Designing an antibody Fv against a Gemmatimonadota ribosomal protein domain

The target is a ribosomal protein eL8/eL30/eS12/Gadd45 domain-containing protein from unclassified Gemmatimonadota.

Target sequence: MTDAVTRLLGLGLRARRVVLGVAGVRARLQRGRLACVVLAADASPRTRDKVERLALARGVPVVRGPAAERLGAGLGRAAVQAVGVADAGLARGLVASSGG

Starting Fv, numbered sequentially along each chain: VH: EVQLQESGPSLVKPSQTLSLTCSVTGDSVRYYIWSWIRKFPGNKLEYMGYIQVEGGTKYHPSLKSRISITRDTSKNQYYLQLNSVTTEDTATYYCARLSPDYWGQGTSVTVSS VL: DIVLTQSPATLSVTPGDSVSLSCRASQSVSDLLHWYQQKSHESPRLLIKYATESVSGIPSRFSGSGSGTDFTLSINSVETEDFGMYFCQQRNILPFTFGGGTKLEIK

Predicted starting complex, target first:
């Protein structure tokens, strides 16, 4: 599950279909250009609330990710608390991998 | 083309549980955010709550103690359950996808003895 | 809860008139305000999203303006099919709330 999520996001990053980080995700949500958001399991309550509220306001579902350090490692980064996914097909793959 | 259709009883007695089904075609209830909205006599609309990916739900605070929204991805349906109804729950109930917007036709429910 | 106050409650016009419908929020909702039309025996129909954005399939005579707390839906040259109820909805903070509606009717 977790490895499938990070693998799919890595493919998306190479195809320029994702945006990394809370600030980037929130900026993209303002434009309504995301299919889903992956939020790190250990994101602070404040960060989680800010991202989730804006995602909901824009009709964008939120997928639970692994801890920020694991999420970042799978993307060639240190820690990443949020990932925005612009591509609908990638978003569907992530949802399928997370269960439902 | 995405289509939503509500189904369920048109008459429910007070204190009983209202159960409605939204049948979805054209996309999977597994994706997006799926909502229930109701319109009271007198044209007042109320957003009741939603279910999204991974089964996460959020509800209107005034309904939180008696509402449940669930889904069955194999049947491509999602459901509203409202416990302990009163005549104040008489309304037209809509299922809807939050964004992009698709709405069902609505189903009228009367709560009466 | 964020209260949306729509005015006027009823607007009586002749086809061809241009009209403006007001929606005022009790606190800022940024641009997270949507406009719906609902005709008798129909489900709500999204007309304008995010205060000002057009919706595919909606006639260009419908337009939206405003941000924060004051919002306007404009209908340029009302047609007979436009009569019905109009609602604003905010999606900034749960519970998402709707205005009380404006009835657009023939004079």
């Amino acid at each position: 599950m977790t490895d499938a999520v990070t693998r799919l996001l890595g493919l998306g990053l190479r195809a320029r279909r994702v945006v990394l980080g809370v600030a980037g995700v929130r900026a993209r949500l303002q434009r309504g250009r995301l299919a889903c958001v992956v939020l790190a399991a250990d994101a602070s309550p404040r960060t989680r609330d800010k991202v989730e509220r804006l995602a909901l306001a824009r009709g964008v579902p939120v997928v639970r990710g692994p801890a920020a350090e694991r999420l970042g490692a799978g993307l060639g980064r240190a820690a990443v608390q949020a990932v925005g996914v612009a591509d609908a097909g990638l978003a569907r793959g992530l949802v399928a991998s997370s269960g439902g | 083309e995405v289509q939503l259709q509500e189904s369920g009883p048109s008459l429910v007695k007070p204190s009983q549980t209202l159960s409605l089904t939204c049948s979805v075609t054209g996309d999977s209830v597994r994706y997006y955010i799926w909502s229930w909205i109701r319109k009271f006599p007198g044209n007042k609309l109320e957003y009741m709550g939603y279910i999204q990916v991974e089964g996460g739900t959020k509800y209107h605070p005034s309904l939180k103690s008696r509402i449940s929204i669930t889904r069955d991805t194999s049947k491509n349906q999602y459901y509203l359950q409202l416990n302990s109804v009163t005549t104040e729950d008489t309304a037209t109930y809509y299922c809807a996808r939050l964004s992009p917007d698709y709405w069902g036709q609505g189903t009228s429910v009367t709560v009466s003895s | 809860d964020i209260v949306l106050t729509q005015s006027p409650a009823t607007l009586s016009v002749t086809p061809g008139d241009s009209v403006s419908l007001s929606c005022r929020a009790s606190q800022s909702v940024s641009d997270l305000l949507h406009w719906y039309q609902q005709k008798s025996h129909e489900s709500p129909r999204l007309l304008i999203k995010y205060a000002t954005e057009s919706v595919s399939g909606i006639p260009s005579r419908f337009s939206g303006s405003g941000s924060g707390t004051d919002f306007t839906l404009s209908i340029n040259s009302v047609e007979t099919e436009d009569f019905g109820m109009y609602f604003c909805q905010q999606r900034n903070i749960l519970p998402f709330t709707f205005g009380g509606g404006t009835k657009l009717e023939i004079k």

Every structure and effect on binding here is a computer prediction, not a measurement.

Problem: Light-chain I93, in CDR-L3, only grazes target R53. Is I93S a predicted upgrade over the starting design, our first incumbent?

Solution: No, it is a sideways move. Serine grazes R53 too, suggesting that the isoleucine contributes little here.

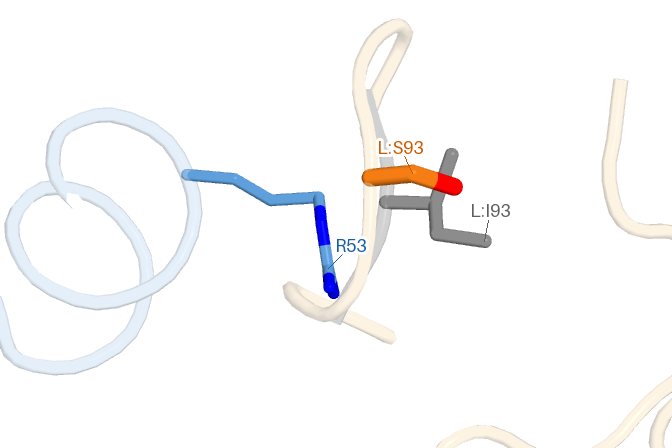
Light-chain I93S beside target R53, with the old side chain gray, the new one orange and target residues blue. In every panel, a dashed line is a polar contact in that particular model; the text follows the consensus of the predictions, so the two can differ.

Problem: Heavy-chain I33 rests against target L56, G59 and P61, heavy-chain Y50 against L56, and light-chain D31 forms a salt bridge with R58. With heavy-chain I33T and Y50F plus light-chain D31E, is the binder predicted to become less sticky?

Solution: Yes, much less sticky, with no reliable placement on the target. Polar threonine may suit that hydrophobic patch poorly, but the three effects cannot be separated.

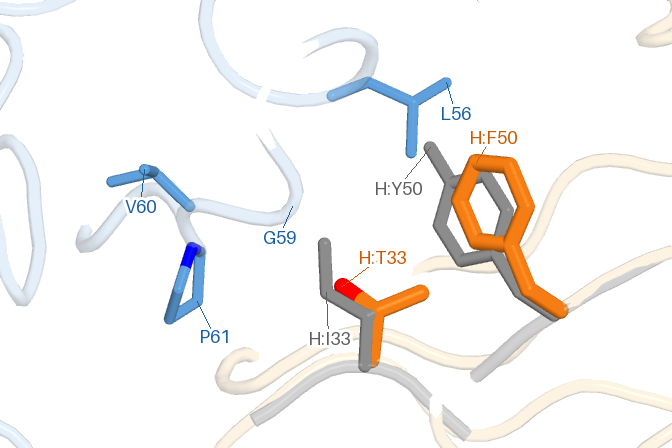
Heavy-chain I33T and Y50F overlaid on the incumbent's pose, with target L56, G59, V60 and P61.

Problem: Light-chain N92, in CDR-L3, hydrogen-bonds to R53 on a target helix. Would the N92D mutant be expected to bind less well than the incumbent?

Solution: No, better, and it becomes the incumbent. Aspartate forms a salt bridge with R53, although heavy-chain R71 loses its hydrogen bond to the target G100 backbone. Adding a complementary charge without changing size probably explains the gain.

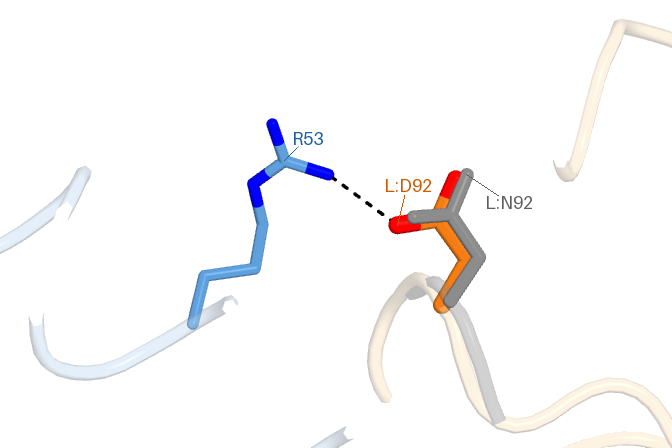
Light-chain N92D with target R53.

Problem: Light-chain D92 pairs with target R53, I93 brushes it, and L94 packs against target L56. What do light-chain D92N, I93E and L94T together do to predicted binding?

Solution: They weaken it. N92 trades the salt bridge for hydrogen bonds, E93 finds no lasting partner, and T94 scarcely reaches L56. Undoing the helpful N92D likely costs something, and thinner packing may add to it.

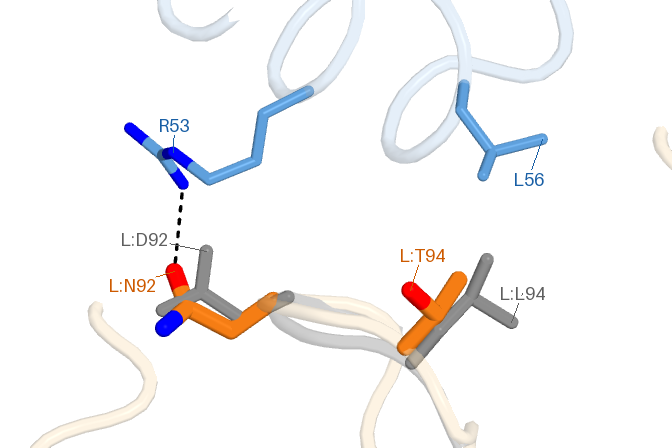
Light-chain D92N and L94T with target R53 and L56.

Problem: Heavy-chain Y31 lies against target R92 and V95, while heavy-chain Y50 and light-chain L94 both meet target L56. Is heavy-chain Y31F and Y50P with light-chain L94I a predicted upgrade?

Solution: No, it is a large downgrade, and the complex cannot be modelled with confidence. Proline removes an aromatic ring and could distort the strand entering CDR-H2, though any of the three may contribute.

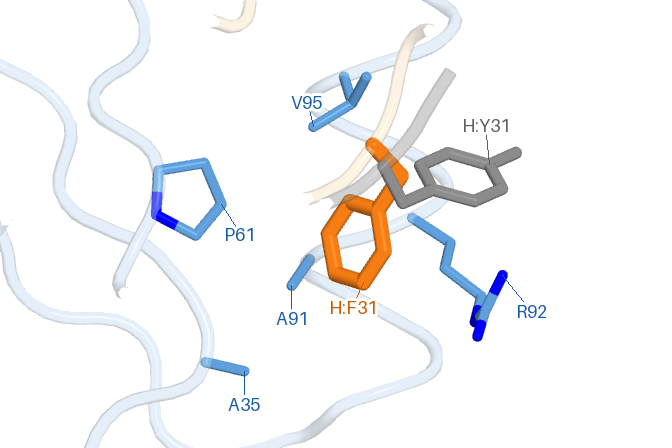
Heavy-chain Y31F with target A35, P61, A91, R92 and V95.

Problem: Heavy-chain G56, in CDR-H2, has no lasting contact with the target. Does G56I make the modelled binder less sticky?

Solution: No, stickier, and this mutant takes over as incumbent. Isoleucine packs against R64 on the target strand. Heavy-chain E54 also regains its packing and salt bridge with R64, and heavy-chain R30 its contact with target V95. The new side chain plausibly supports the arginine's long hydrocarbon stem.

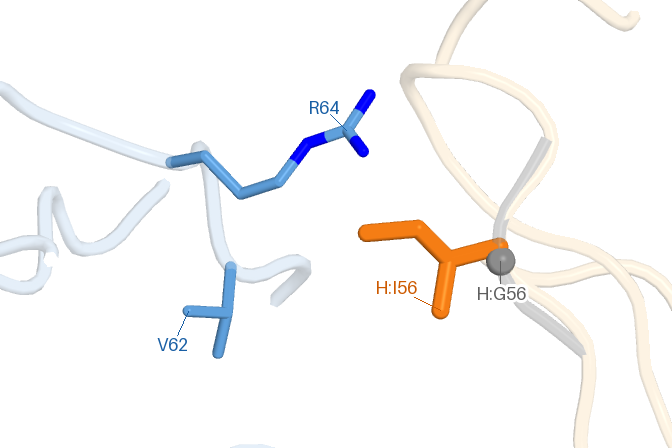
Heavy-chain G56I with target V62 and R64.

Problem: Heavy-chain E54, in CDR-H2, packs against target V63, R64, S98 and G100, hydrogen-bonds to S98 and the R64 backbone, and forms a salt bridge with R64. Would E54Q be expected to bind less well?

Solution: No, better, making it the new incumbent. Glutamine keeps both hydrogen bonds and most of the packing. The salt bridge and G100 contact go, as does heavy-chain Q52's packing on target P61. The contacts do not explain the gain; perhaps a neutral amide is easier to bury here than a charge.

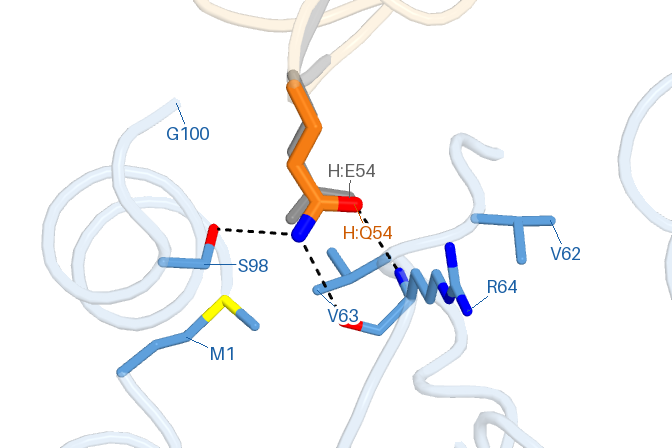
Heavy-chain E54Q with target M1, V62, V63, R64, S98 and G100.

Problem: Heavy-chain Y32, in CDR-H1, hydrogen-bonds to R92 on a target helix. What does Y32G do to predicted binding?

Solution: Nothing notable, so the incumbent stays. Glycine just brushes target P61, and heavy-chain R97 now lies close to the like-charged target R92. Neither change looks helpful, so the tyrosine's hydrogen bond seems dispensable.

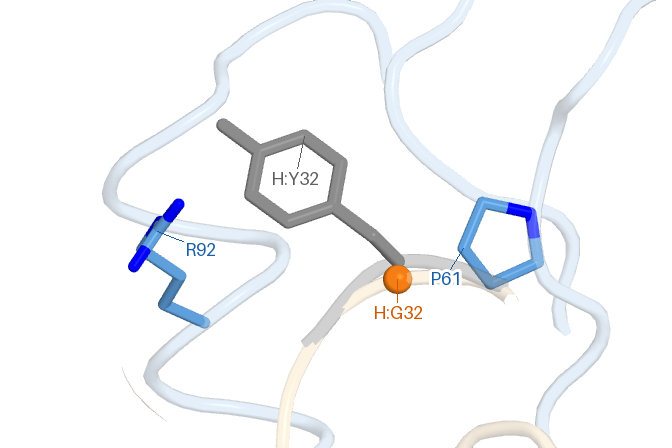
Heavy-chain Y32G with target P61 and R92.

Problem: Heavy-chain Y31, also in CDR-H1, covers target R92 and V95. Is Y31E an upgrade in the prediction?

Solution: No, it is a steep downgrade. Glutamate touches R92 without forming a salt bridge and leaves V95. Heavy-chain D27 loses its salt bridge to R92, and heavy-chain Y32 its hydrogen bond. The ring probably both covers the valine and positions the arginine for these neighbors.

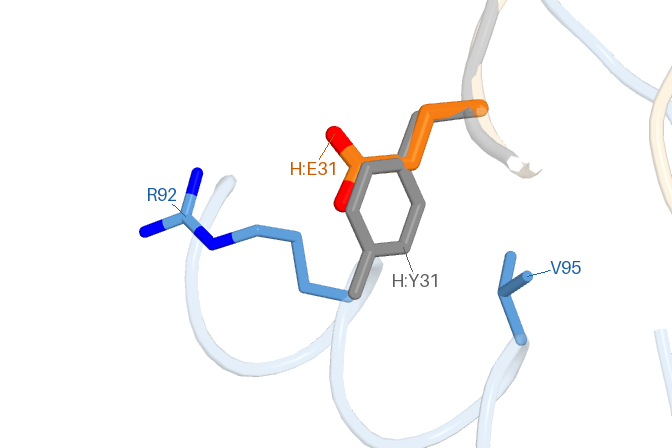
Heavy-chain Y31E with target R92 and V95.

Problem: Heavy-chain Y32 bonds to target R92, heavy-chain I33 contacts L56, G59 and P61, and light-chain L94 contacts L56. With heavy-chain Y32F and I33S plus light-chain L94G, does predicted stickiness fall?

Solution: Yes, sharply, and no dependable pose emerges. Since position 32 tolerates even glycine, stripping two hydrophobic side chains from around target L56 is the likelier cause, though neither is tested alone.

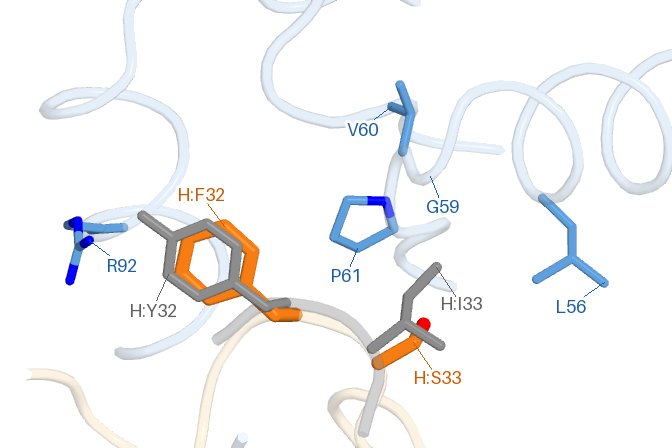
Heavy-chain I33S and Y32F overlaid on the incumbent's pose, with target L56, G59, V60, P61 and R92.

Problem: Light-chain R91, in CDR-L3, hardly reaches target A57. Would R91L be expected to bind less well than the incumbent?

Solution: No, about as well, and it is not kept. Leucine packs against A57 and light-chain Y50 hydrogen-bonds to that residue's backbone, but light-chain L94 and F96 come away from target L56. Gains and losses appear to cancel.

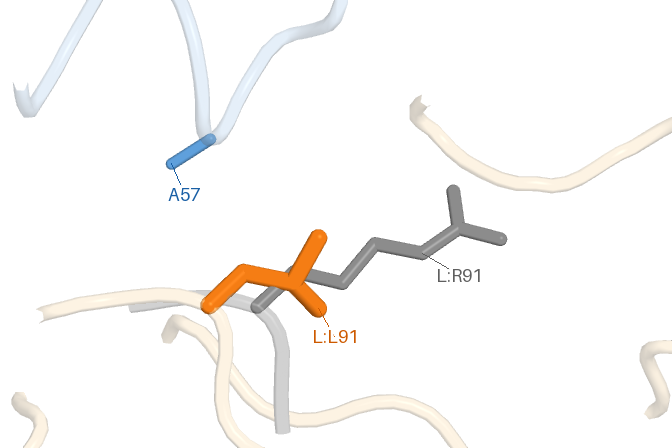
Light-chain R91L with target A57.

Problem: Heavy-chain R30 rests on target V95 and G100, Q52 hydrogen-bonds to the target V62 backbone, and K58 skims target E52. What do heavy-chain R30K, Q52P and K58G do to modelled binding?

Solution: They weaken it greatly, leaving the binder's placement uncertain. Proline cannot make glutamine's hydrogen bond and may reshape CDR-H2, but the blame cannot be pinned on one substitution.

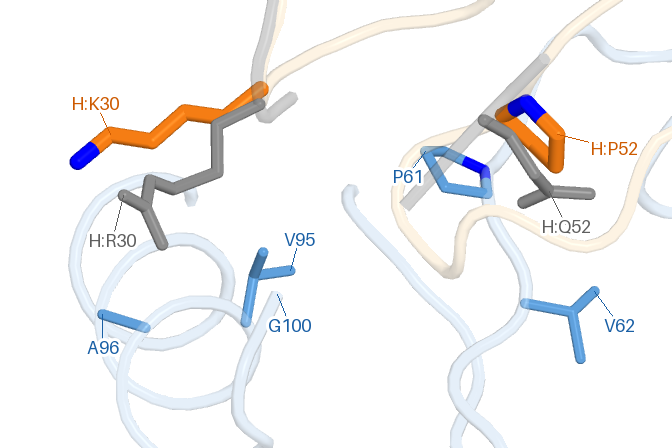
Heavy-chain R30K and Q52P overlaid on the incumbent's pose, with target P61, V62, V95, A96 and G100.

Problem: Light-chain I93 still only grazes target R53, now with light-chain D92 beside it. Is I93S a predicted upgrade in this setting?

Solution: No, it is a sideways move. Serine now hydrogen-bonds to R53, but that may add little when D92 already engages the arginine.

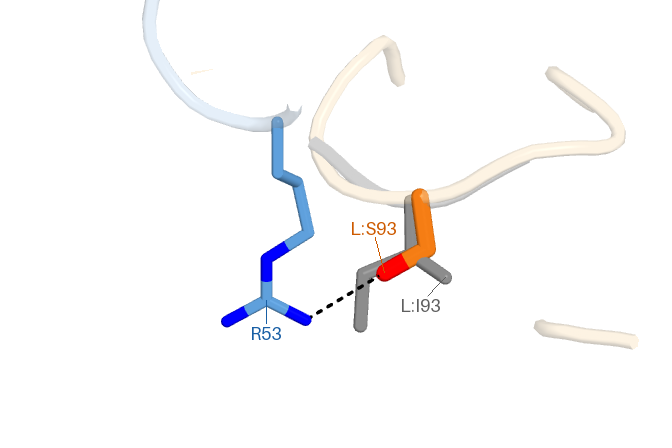
Light-chain I93S with target R53.

Problem: Heavy-chain K58 skims target E52, light-chain D31 in CDR-L1 forms a salt bridge with target R58, and light-chain F96 in CDR-L3 packs against L56. With heavy-chain K58S plus light-chain D31E and F96Y, is the binder predicted to be less sticky?

Solution: No, stickier, and all three substitutions enter the incumbent. Yet S58 has no stable contact, E31 only brushes R58, Y96 lightly touches L56 and A57, and light-chain L94 loses its packing on L56. These contacts do not account for the gain, and no single substitution can claim it.

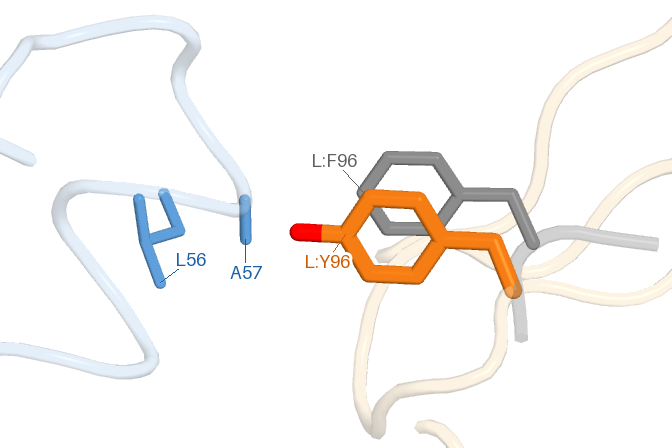
Light-chain F96Y with target L56 and A57.

Problem: Heavy-chain I56 leans on target R64. Would I56R be expected to bind less well?

Solution: No, about as well, so isoleucine stays. Arginine keeps the packing and adds a salt bridge to target E52 and a hydrogen bond to the V62 backbone. Its positive charge sits near that of R64, which may offset those additions.

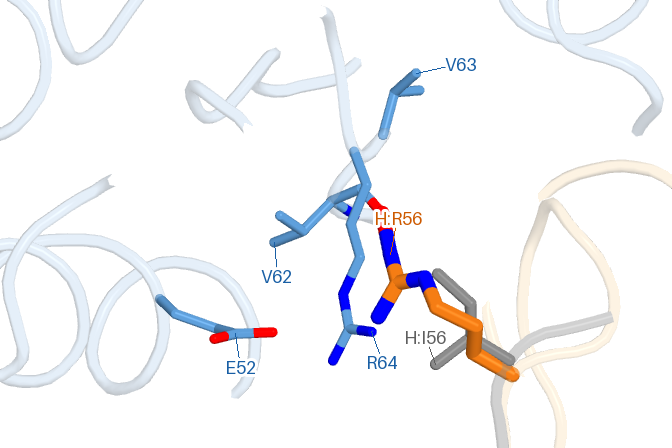
Heavy-chain I56R with target E52, V62, V63 and R64.

Problem: Light-chain Y96 makes slight contact with target L56 and A57. What does Y96P do to predicted binding?

Solution: It weakens it. Proline has no sustained target contact, and light-chain I93 stops packing against target R53, although light-chain D92 gains a backbone hydrogen bond there. The aromatic residue may help shape CDR-L3 more than its slight contacts suggest.

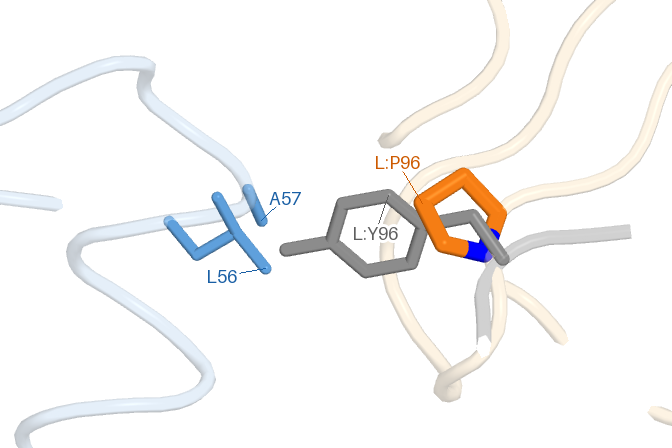
Light-chain Y96P with target L56 and A57.

Problem: Heavy-chain Y31 still spans target R92 and V95. Is Y31Q a predicted upgrade?

Solution: No, it is a downgrade, though milder than Y31E was. Glutamine touches both residues, but heavy-chain D27 and Y32 again lose their bonds to R92. Even an uncharged replacement fails to preserve that network, which points to the ring as its likely support.

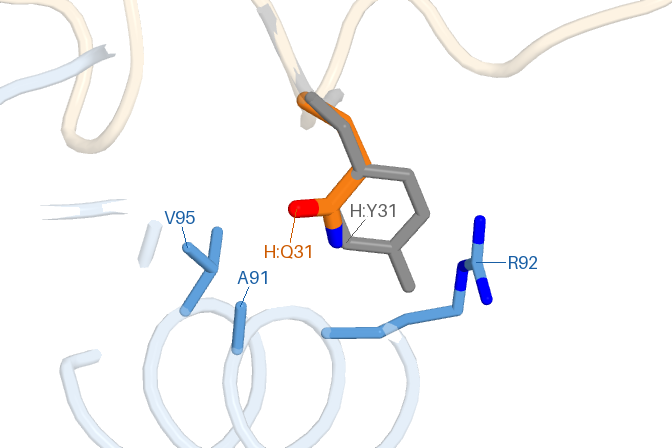
Heavy-chain Y31Q with target A91, R92 and V95.

Problem: In this incumbent, light-chain I93 packs against target R53. Does I93D leave the modelled binder less sticky?

Solution: No, equally sticky, and it is not adopted. Aspartate keeps the packing and adds a salt bridge to R53. As with serine, a further polar partner seems redundant beside light-chain D92.

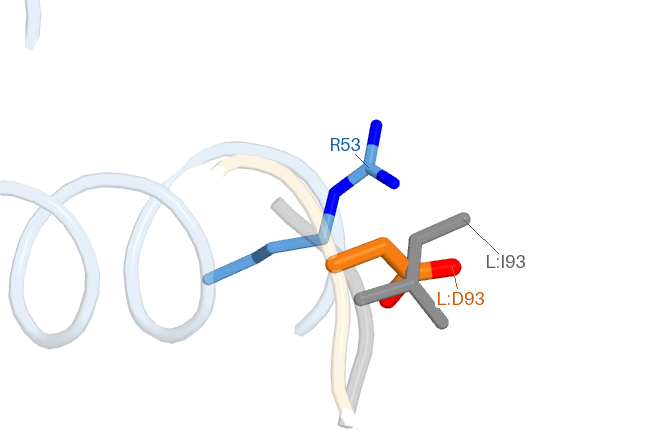
Light-chain I93D with target R53.

The best design carries heavy-chain E54Q, G56I and K58S and light-chain D31E, N92D and F96Y. It is predicted to bind far better than the start, with a confidently modelled interface.

Final sequence: VH: EVQLQESGPSLVKPSQTLSLTCSVTGDSVRYYIWSWIRKFPGNKLEYMGYIQVQGITSYHPSLKSRISITRDTSKNQYYLQLNSVTTEDTATYYCARLSPDYWGQGTSVTVSS VL: DIVLTQSPATLSVTPGDSVSLSCRASQSVSELLHWYQQKSHESPRLLIKYATESVSGIPSRFSGSGSGTDFTLSINSVETEDFGMYFCQQRDILPYTFGGGTKLEIK

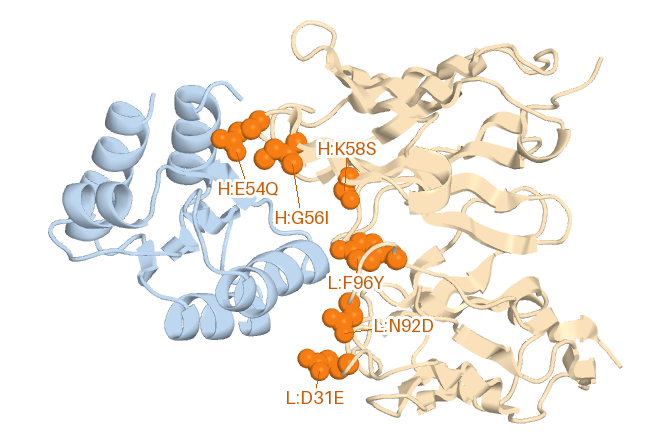
The final complex, with the target pale blue, the binder pale orange and side chains that differ from the start as orange spheres.

The predictions favor an aromatic ring at heavy-chain 31, covering target R92 and V95 while heavy-chain D27 pairs with the arginine. Along the target's V62 to R64 strand, they favor backbone hydrogen bonds from glutamines at heavy-chain 52 and 54, with neutral glutamine preferred to glutamate at 54. Heavy-chain 56 does best with a substantial side chain against R64, whether isoleucine or arginine. Target R53 rewards an aspartate at light-chain 92, while extra polar contacts from light-chain 93 bring no clear benefit.

The predictions also favor keeping the hydrophobic cover that heavy-chain I33 and Y50 give the target's L56 to P61 patch, though that evidence comes only from combined substitutions. They argue against glutamate or glutamine at heavy-chain 31, proline in place of the aromatic at light-chain 96 and, less certainly, prolines in CDR-H2. On this arginine-rich surface, an added salt bridge is no guarantee of stronger predicted binding.